# Mutating a minibinder against the FeoB cytosolic helical domain-containing protein

The target was the FeoB cytosolic helical domain-containing protein from Methanothrix.

Target sequence: MPFIPAAASCGVLRLKINKVEEVIKECTALNGKYPKRWLAIKMLEGDERVMEQTRADLSSSQLAKILCIIKAGEAAIK

Starting binder: MKDRIIRILRNFGFEVKRAEEDKNGIYNIYGKSSYSEIRVLWDKNTGRHVVMLLDYAPFRAHVSAFAISEQLQ

Nothing was measured in a lab, so every structure and outcome here is a computed prediction.

## The binder's fourth strand and its neighbors

Trial 1 made the mutations M52Y and E70F. Their predicted effect on target engagement was a large drop from the starting design. On the binder's fourth strand, Y52 lay against target F3, I4 and P5 just as methionine had, so the ring found no new partner. On the second helix, E70 had formed a salt bridge with target R37, whereas F70 made no lasting contact. Binder R60 also lost its hydrogen bond to the backbone of target E45. The missing charge pair was a plausible cause, though the mutations were not tried separately.

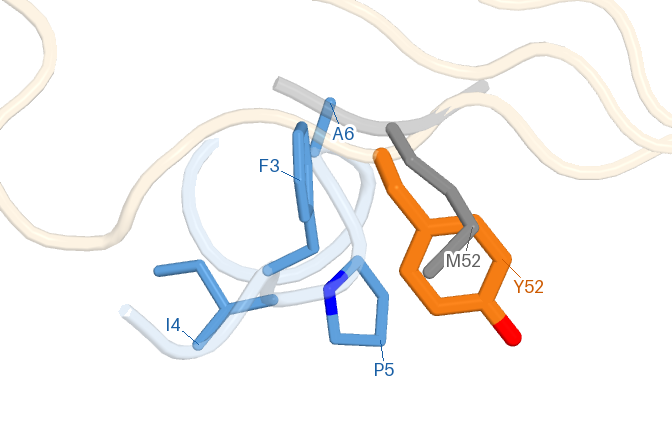
M52Y beside target F3, I4, P5 and A6, with the old side chain in gray, the new one in orange and target residues in blue. Dashes in these pictures mark polar contacts in a single prediction; the text goes by what most predictions agree on, which may be fewer bonds.

Trial 2 returned to the starting design with D55E and Y56F, in the loop after that strand. The binder was predicted to bind about as before. E55 kept the backbone hydrogen bond to target P2, and its longer side chain reached target I4. Position 56 only grazed target K78, with or without its hydroxyl. These conservative swaps apparently disturbed little, and neither was kept.

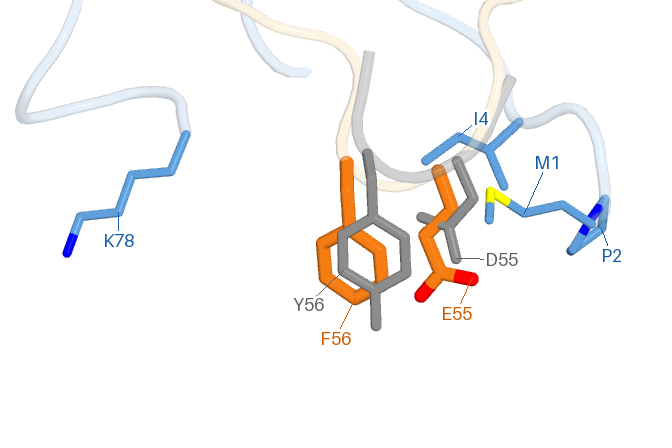
D55E and Y56F with target M1, P2, I4 and K78.

In trial 3, M52K and F59L were together predicted to be strongly affinity-reducing. K52 still touched target F3, I4 and P5, but brought a charge to a nonpolar patch. On the second helix, F59 had sat among target L13, L44, G73, E74 and I77. The smaller leucine lost L13 and L44, which suggested that it left a hydrophobic pocket partly empty. Binder Y30 also came away from target F3.

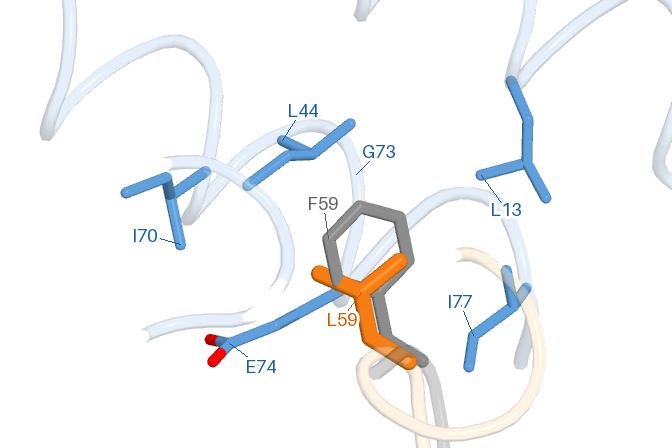
F59L among target L13, L44, I70, G73, E74 and I77.

Trial 4 combined V50Q and M52A, both on the fourth strand. Predicted engagement improved over the best design so far, and both mutations were carried forward. Q50 rested on target P5, which valine had hardly reached. A52 kept only target F3, giving up I4 and P5, while binder Y56 picked up target M1. A small residue at 52 may have let the two chains' strands settle together more easily, but Q50 could also have been responsible. Binder R60 lost its hydrogen bond to target E45 here too, so that loss alone was a poor explanation for trial 1.

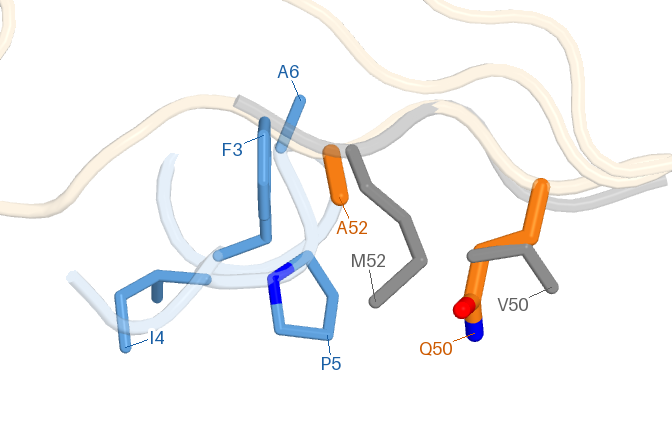
M52A and V50Q next to target F3, I4, P5 and A6.

Trial 5 changed the end of that strand and the following loop with L53Y, L54F and D55N. Afterward, the binder was expected to bind much more loosely. Y53 kept its backbone hydrogen bond to target I4 and leaned on that residue, and F54 touched target M1 and F3 as leucine had. N55, however, lacked the backbone bond that D55 had made to target P2. Farther off, binder H62 let go of target S9 and I77, and binder F12 moved from target E45 toward I41 and K42. Adjacent rings may have shifted how the whole binder sat.

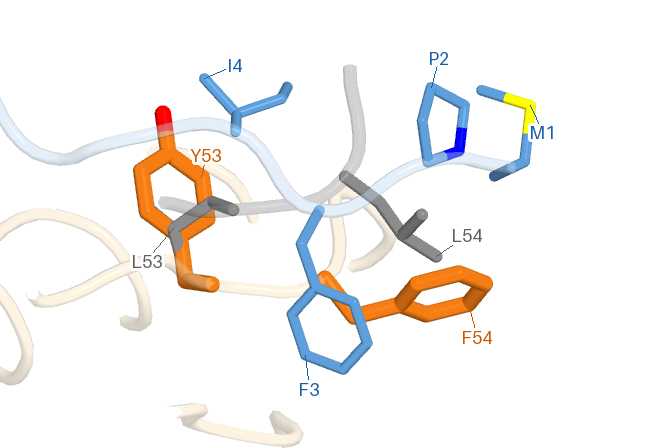
L53Y and L54F alongside target M1, P2, F3 and I4.

## The binder's helices and the target's helical face

In trial 6, H62Y and F66M, both on the second helix, were predicted to reduce affinity sharply. H62 had hydrogen-bonded to target S9 and lain against L13 and I77. Tyrosine touched all of these and target A6, but without the hydrogen bond. F66 had covered target C10, L13, R14 and I17, and methionine lost C10. A flexible chain was probably a poorer cover for that surface than a flat ring, though the tyrosine may have shared the blame.

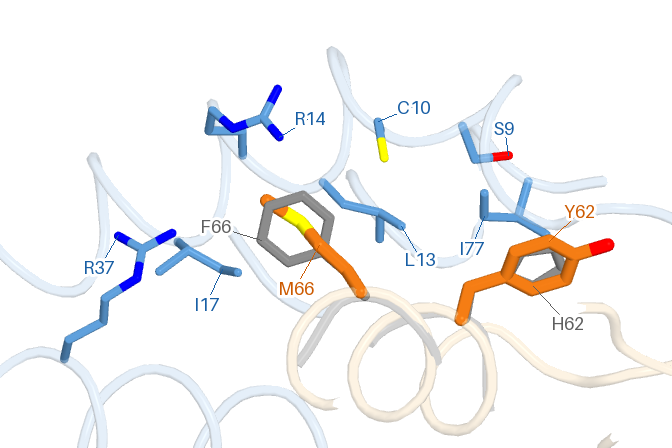
F66M and H62Y with target S9, C10, L13, R14, I17, R37 and I77.

Trial 7 introduced F12H, Q50R and V51T. The computed effect was better engagement than the best design so far, and all three were kept. On the first helix, F12 had merely rested against target E45. Histidine hydrogen-bonded to it, a more natural pairing for a carboxylate, and binder N11 gained a backbone hydrogen bond with target K42. T51 preserved the backbone pairing with target A6, and binder L53 regained its contact with A6. R50 had no stable partner, and binder H62 lost its bond to target S9. The new polar contacts offered the likeliest explanation, although H12 was not tested alone.

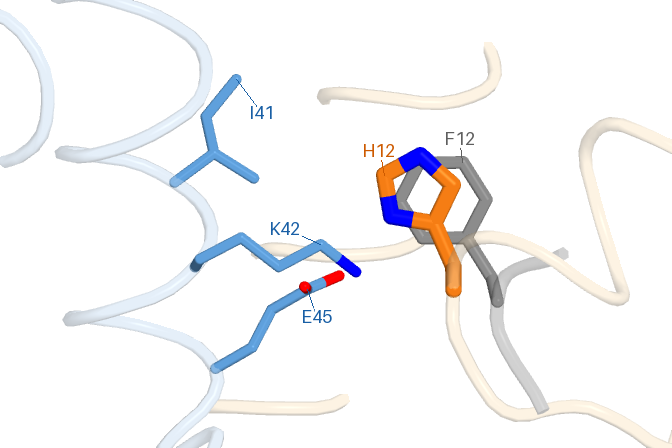
F12H near target I41, K42 and E45.

Trial 8 applied L53K and F59L to this new design. The binder was then predicted to bind far more weakly. K53 retained the backbone bond to target I4, but its side chain lay on I4 instead of A6. L59 gained target I70 and a backbone hydrogen bond with target E74, yet again lost L13 and L44. That repeat of trial 3, with a different companion mutation, strengthened the case that the pocket suited phenylalanine.

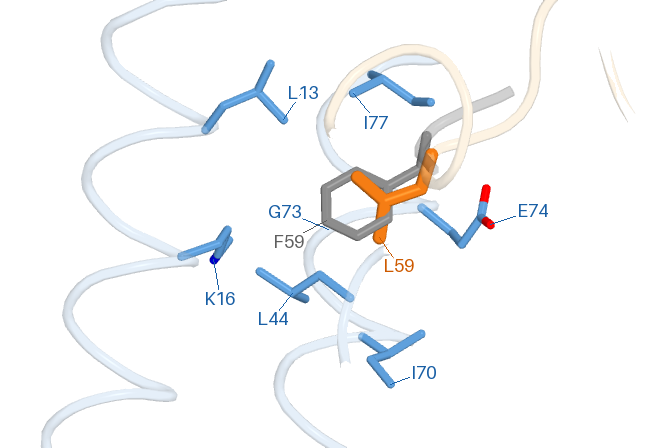
F59L with target L13, K16, L44, I70, G73, E74 and I77.

## Around target F3 and K42

In trial 9, N11F, R39L and A52P were jointly predicted to lower affinity. F11 exchanged the bond with target K42 for contact with target W38. On the third strand, R39 had lain against target F3, which the shorter leucine did not reliably reach. P52 only brushed target F3 and P5, and neighboring binder T51 lost its backbone bond to target A6. Proline has no amide hydrogen and restricts the backbone, so it may well have distorted the strand pairing.

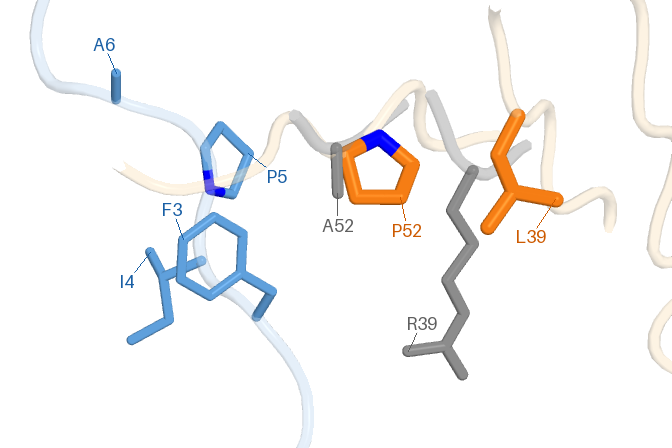
A52P and R39L near target F3, I4, P5 and A6.

Trial 10 paired H12W with Y30L. Modelled engagement fell far below that of the best design so far. Tryptophan spread across target W38, I41, K42 and E45, but the hydrogen bond to E45 disappeared, as did binder N11's bond to K42. On the second strand, L30 still touched target F3, though without an aromatic ring. Broader contact at position 12 apparently could not make up for what the pair gave away.

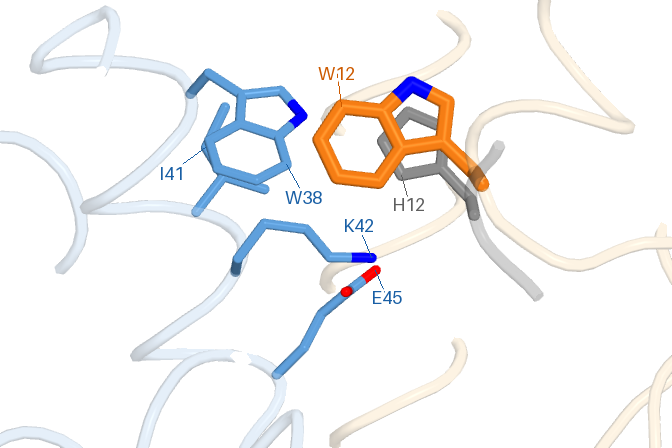
H12W against target W38, I41, K42 and E45.

After L54Y and A67Y in trial 11, the binder was expected to hold the target much less tightly. Y54 touched the same target M1 and F3 as leucine, and Y67, on the second helix, touched target I41 as alanine had. Binder N11 lost its bond to target K42. The contacts explained little of so large a drop, though crowding by the bigger side chains was possible.

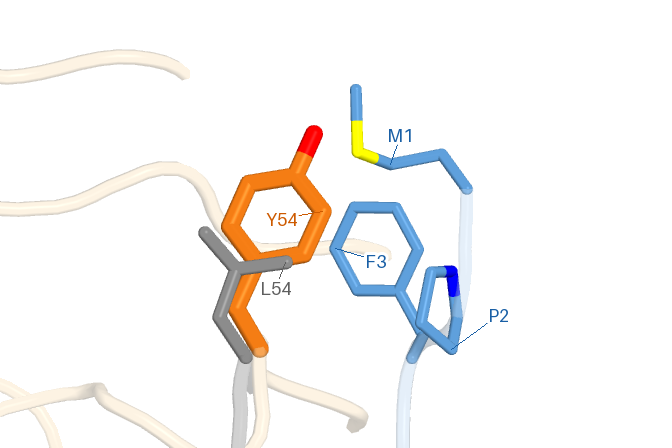
L54Y beside target M1, P2 and F3.

## The second helix and its surroundings

In trial 12, R39F and A67R came out as affinity-reducing in the prediction. F39 maintained the contact with target F3, but binder Y30 lost its own. R67 still touched target I41 while placing a positive charge near target R37. Repulsion between the arginines was a reasonable suspect, and bulk at 67 could have mattered both here and in trial 11.

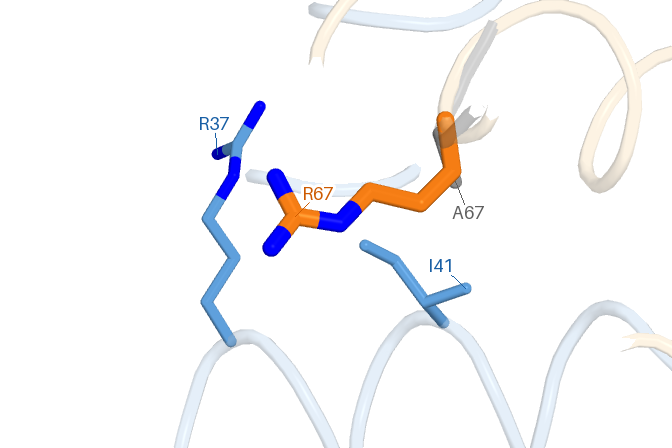
A67R next to target R37 and I41.

Trial 13 tested A57D and E70D. Predicted engagement was lower than for the best design so far. In the loop before the second helix, A57 had only skimmed target I77 and K78, and aspartate put a negative charge close to target E74. D70 kept glutamate's charge but lost the salt bridge to target R37, presumably because it was one carbon shorter. Either change could have outweighed binder P58's new contacts with target I77 and K78.

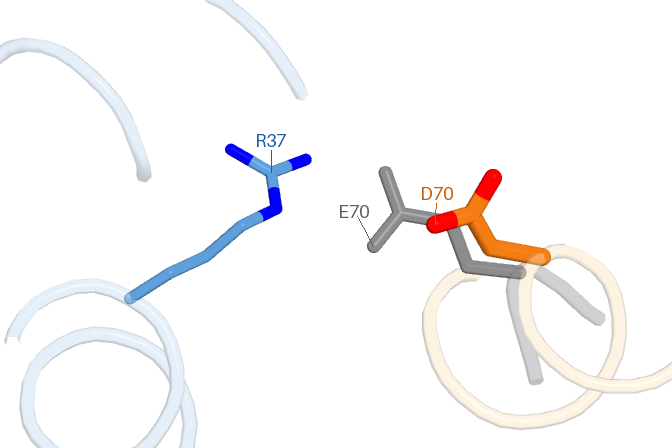
E70D and target R37.

With H12F and H62Y in trial 14, the binder was predicted to bind more loosely. Restoring phenylalanine at 12 turned the hydrogen bond with target E45 back into simple contact, and binder N11 lost its bond to target K42. Y62 added target S9 to the L13 and I77 contacts that histidine had made. The result fitted a preference for histidine at 12, but H62Y had also been part of the decline in trial 6, so the cause remained open.

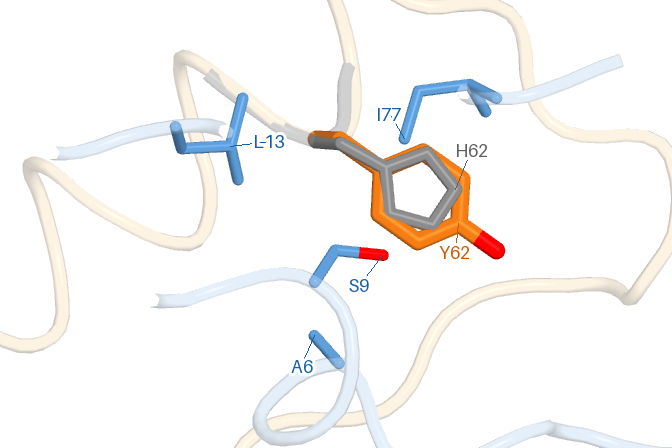
H62Y with target A6, S9, L13 and I77.

In trial 15, I38V, H62D and F66R were predicted to cut affinity severely. No reliable bound arrangement emerged, so the new contacts could not be read. Beforehand, I38 on the third strand had scarcely touched target F3, whereas H62 and F66 had both covered target L13. Putting charges on that hydrophobic surface, with R66 also near target R14, seemed a likelier cause than trimming position 38.

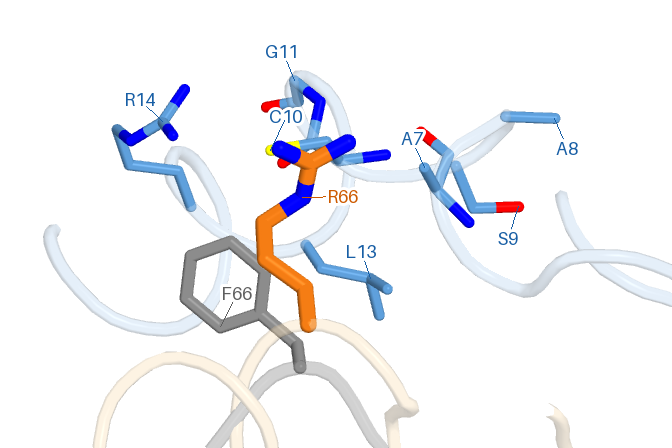
F66R, with the variant overlaid on the earlier design's pose, beside target A7, A8, S9, C10, G11, L13 and R14.

Trial 16 combined F59I and E70Y. The computed effect on engagement was a large reduction from the best design so far. I59 held on to target L13, G73, E74 and I77 and added a backbone hydrogen bond with E74, but it missed target L44, as leucine had. Y70 formed no persistent contact in place of the salt bridge to target R37. Both losses echoed earlier trials, and their shares could not be separated.

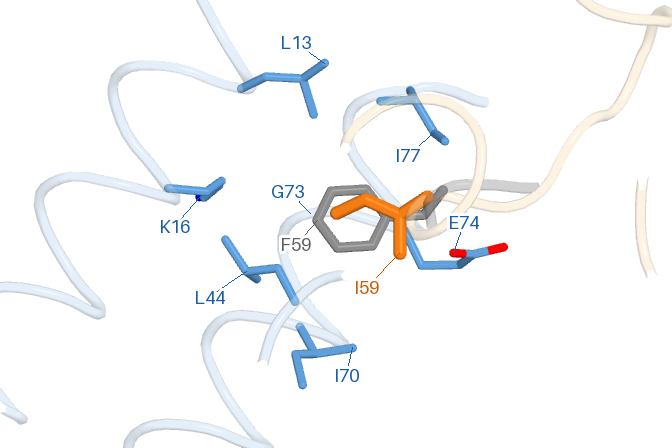
F59I among target L13, K16, L44, I70, G73, E74 and I77.

## The whole interface

The best design overall came from trial 7 and differed from the start by F12H, V50R, V51T and M52A. It was predicted to bind far better than the starting design, with a confidently modelled interface.

Final binder: MKDRIIRILRNHGFEVKRAEEDKNGIYNIYGKSSYSEIRVLWDKNTGRHRTALLDYAPFRAHVSAFAISEQLQ

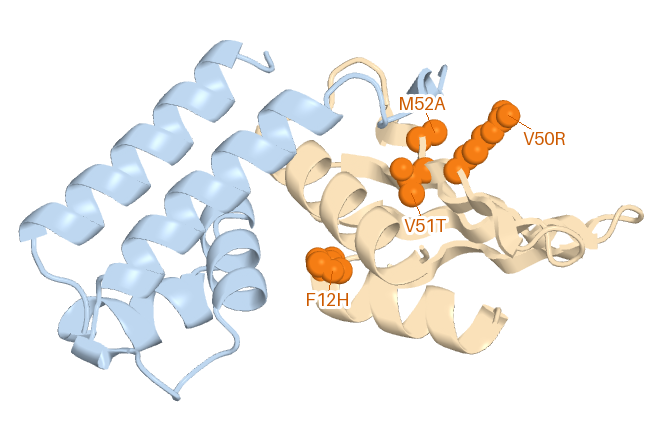
The final complex, with the target in pale blue, the binder in pale orange and the side chains that differ from the start as orange spheres.

## What the predictions favor for this target

Every trial changed several residues, so these preferences are inferences. Along the target's N-terminal strand, the predictions favor backbone pairing from binder positions 51 and 53 to target A6 and I4. That pairing went best with alanine at 52, leucines at 53 and 54, and binder Y30, E37 and R39 gathered around target F3.

On the helical face, they favor phenylalanine at binder 59, reaching target L13 and L44, and at 66, covering target C10, L13, R14 and I17. Histidine suited 62, with V63 against target L44 and a small A67 against target I41. Around this core, target E45 took hydrogen bonds from binder H12 and S64, target K42 paired with binder N11, and target R37 was best met by the full length of glutamate at 70.

The changes to avoid were proline in the pairing strand, aliphatic replacements for F59 or F66, charges over target L13, and like charges near target R37 or E74. Larger rings at binder 12, 52, 53, 54, 62 or 67 appeared only in designs predicted to bind more weakly, even when they touched more of the target.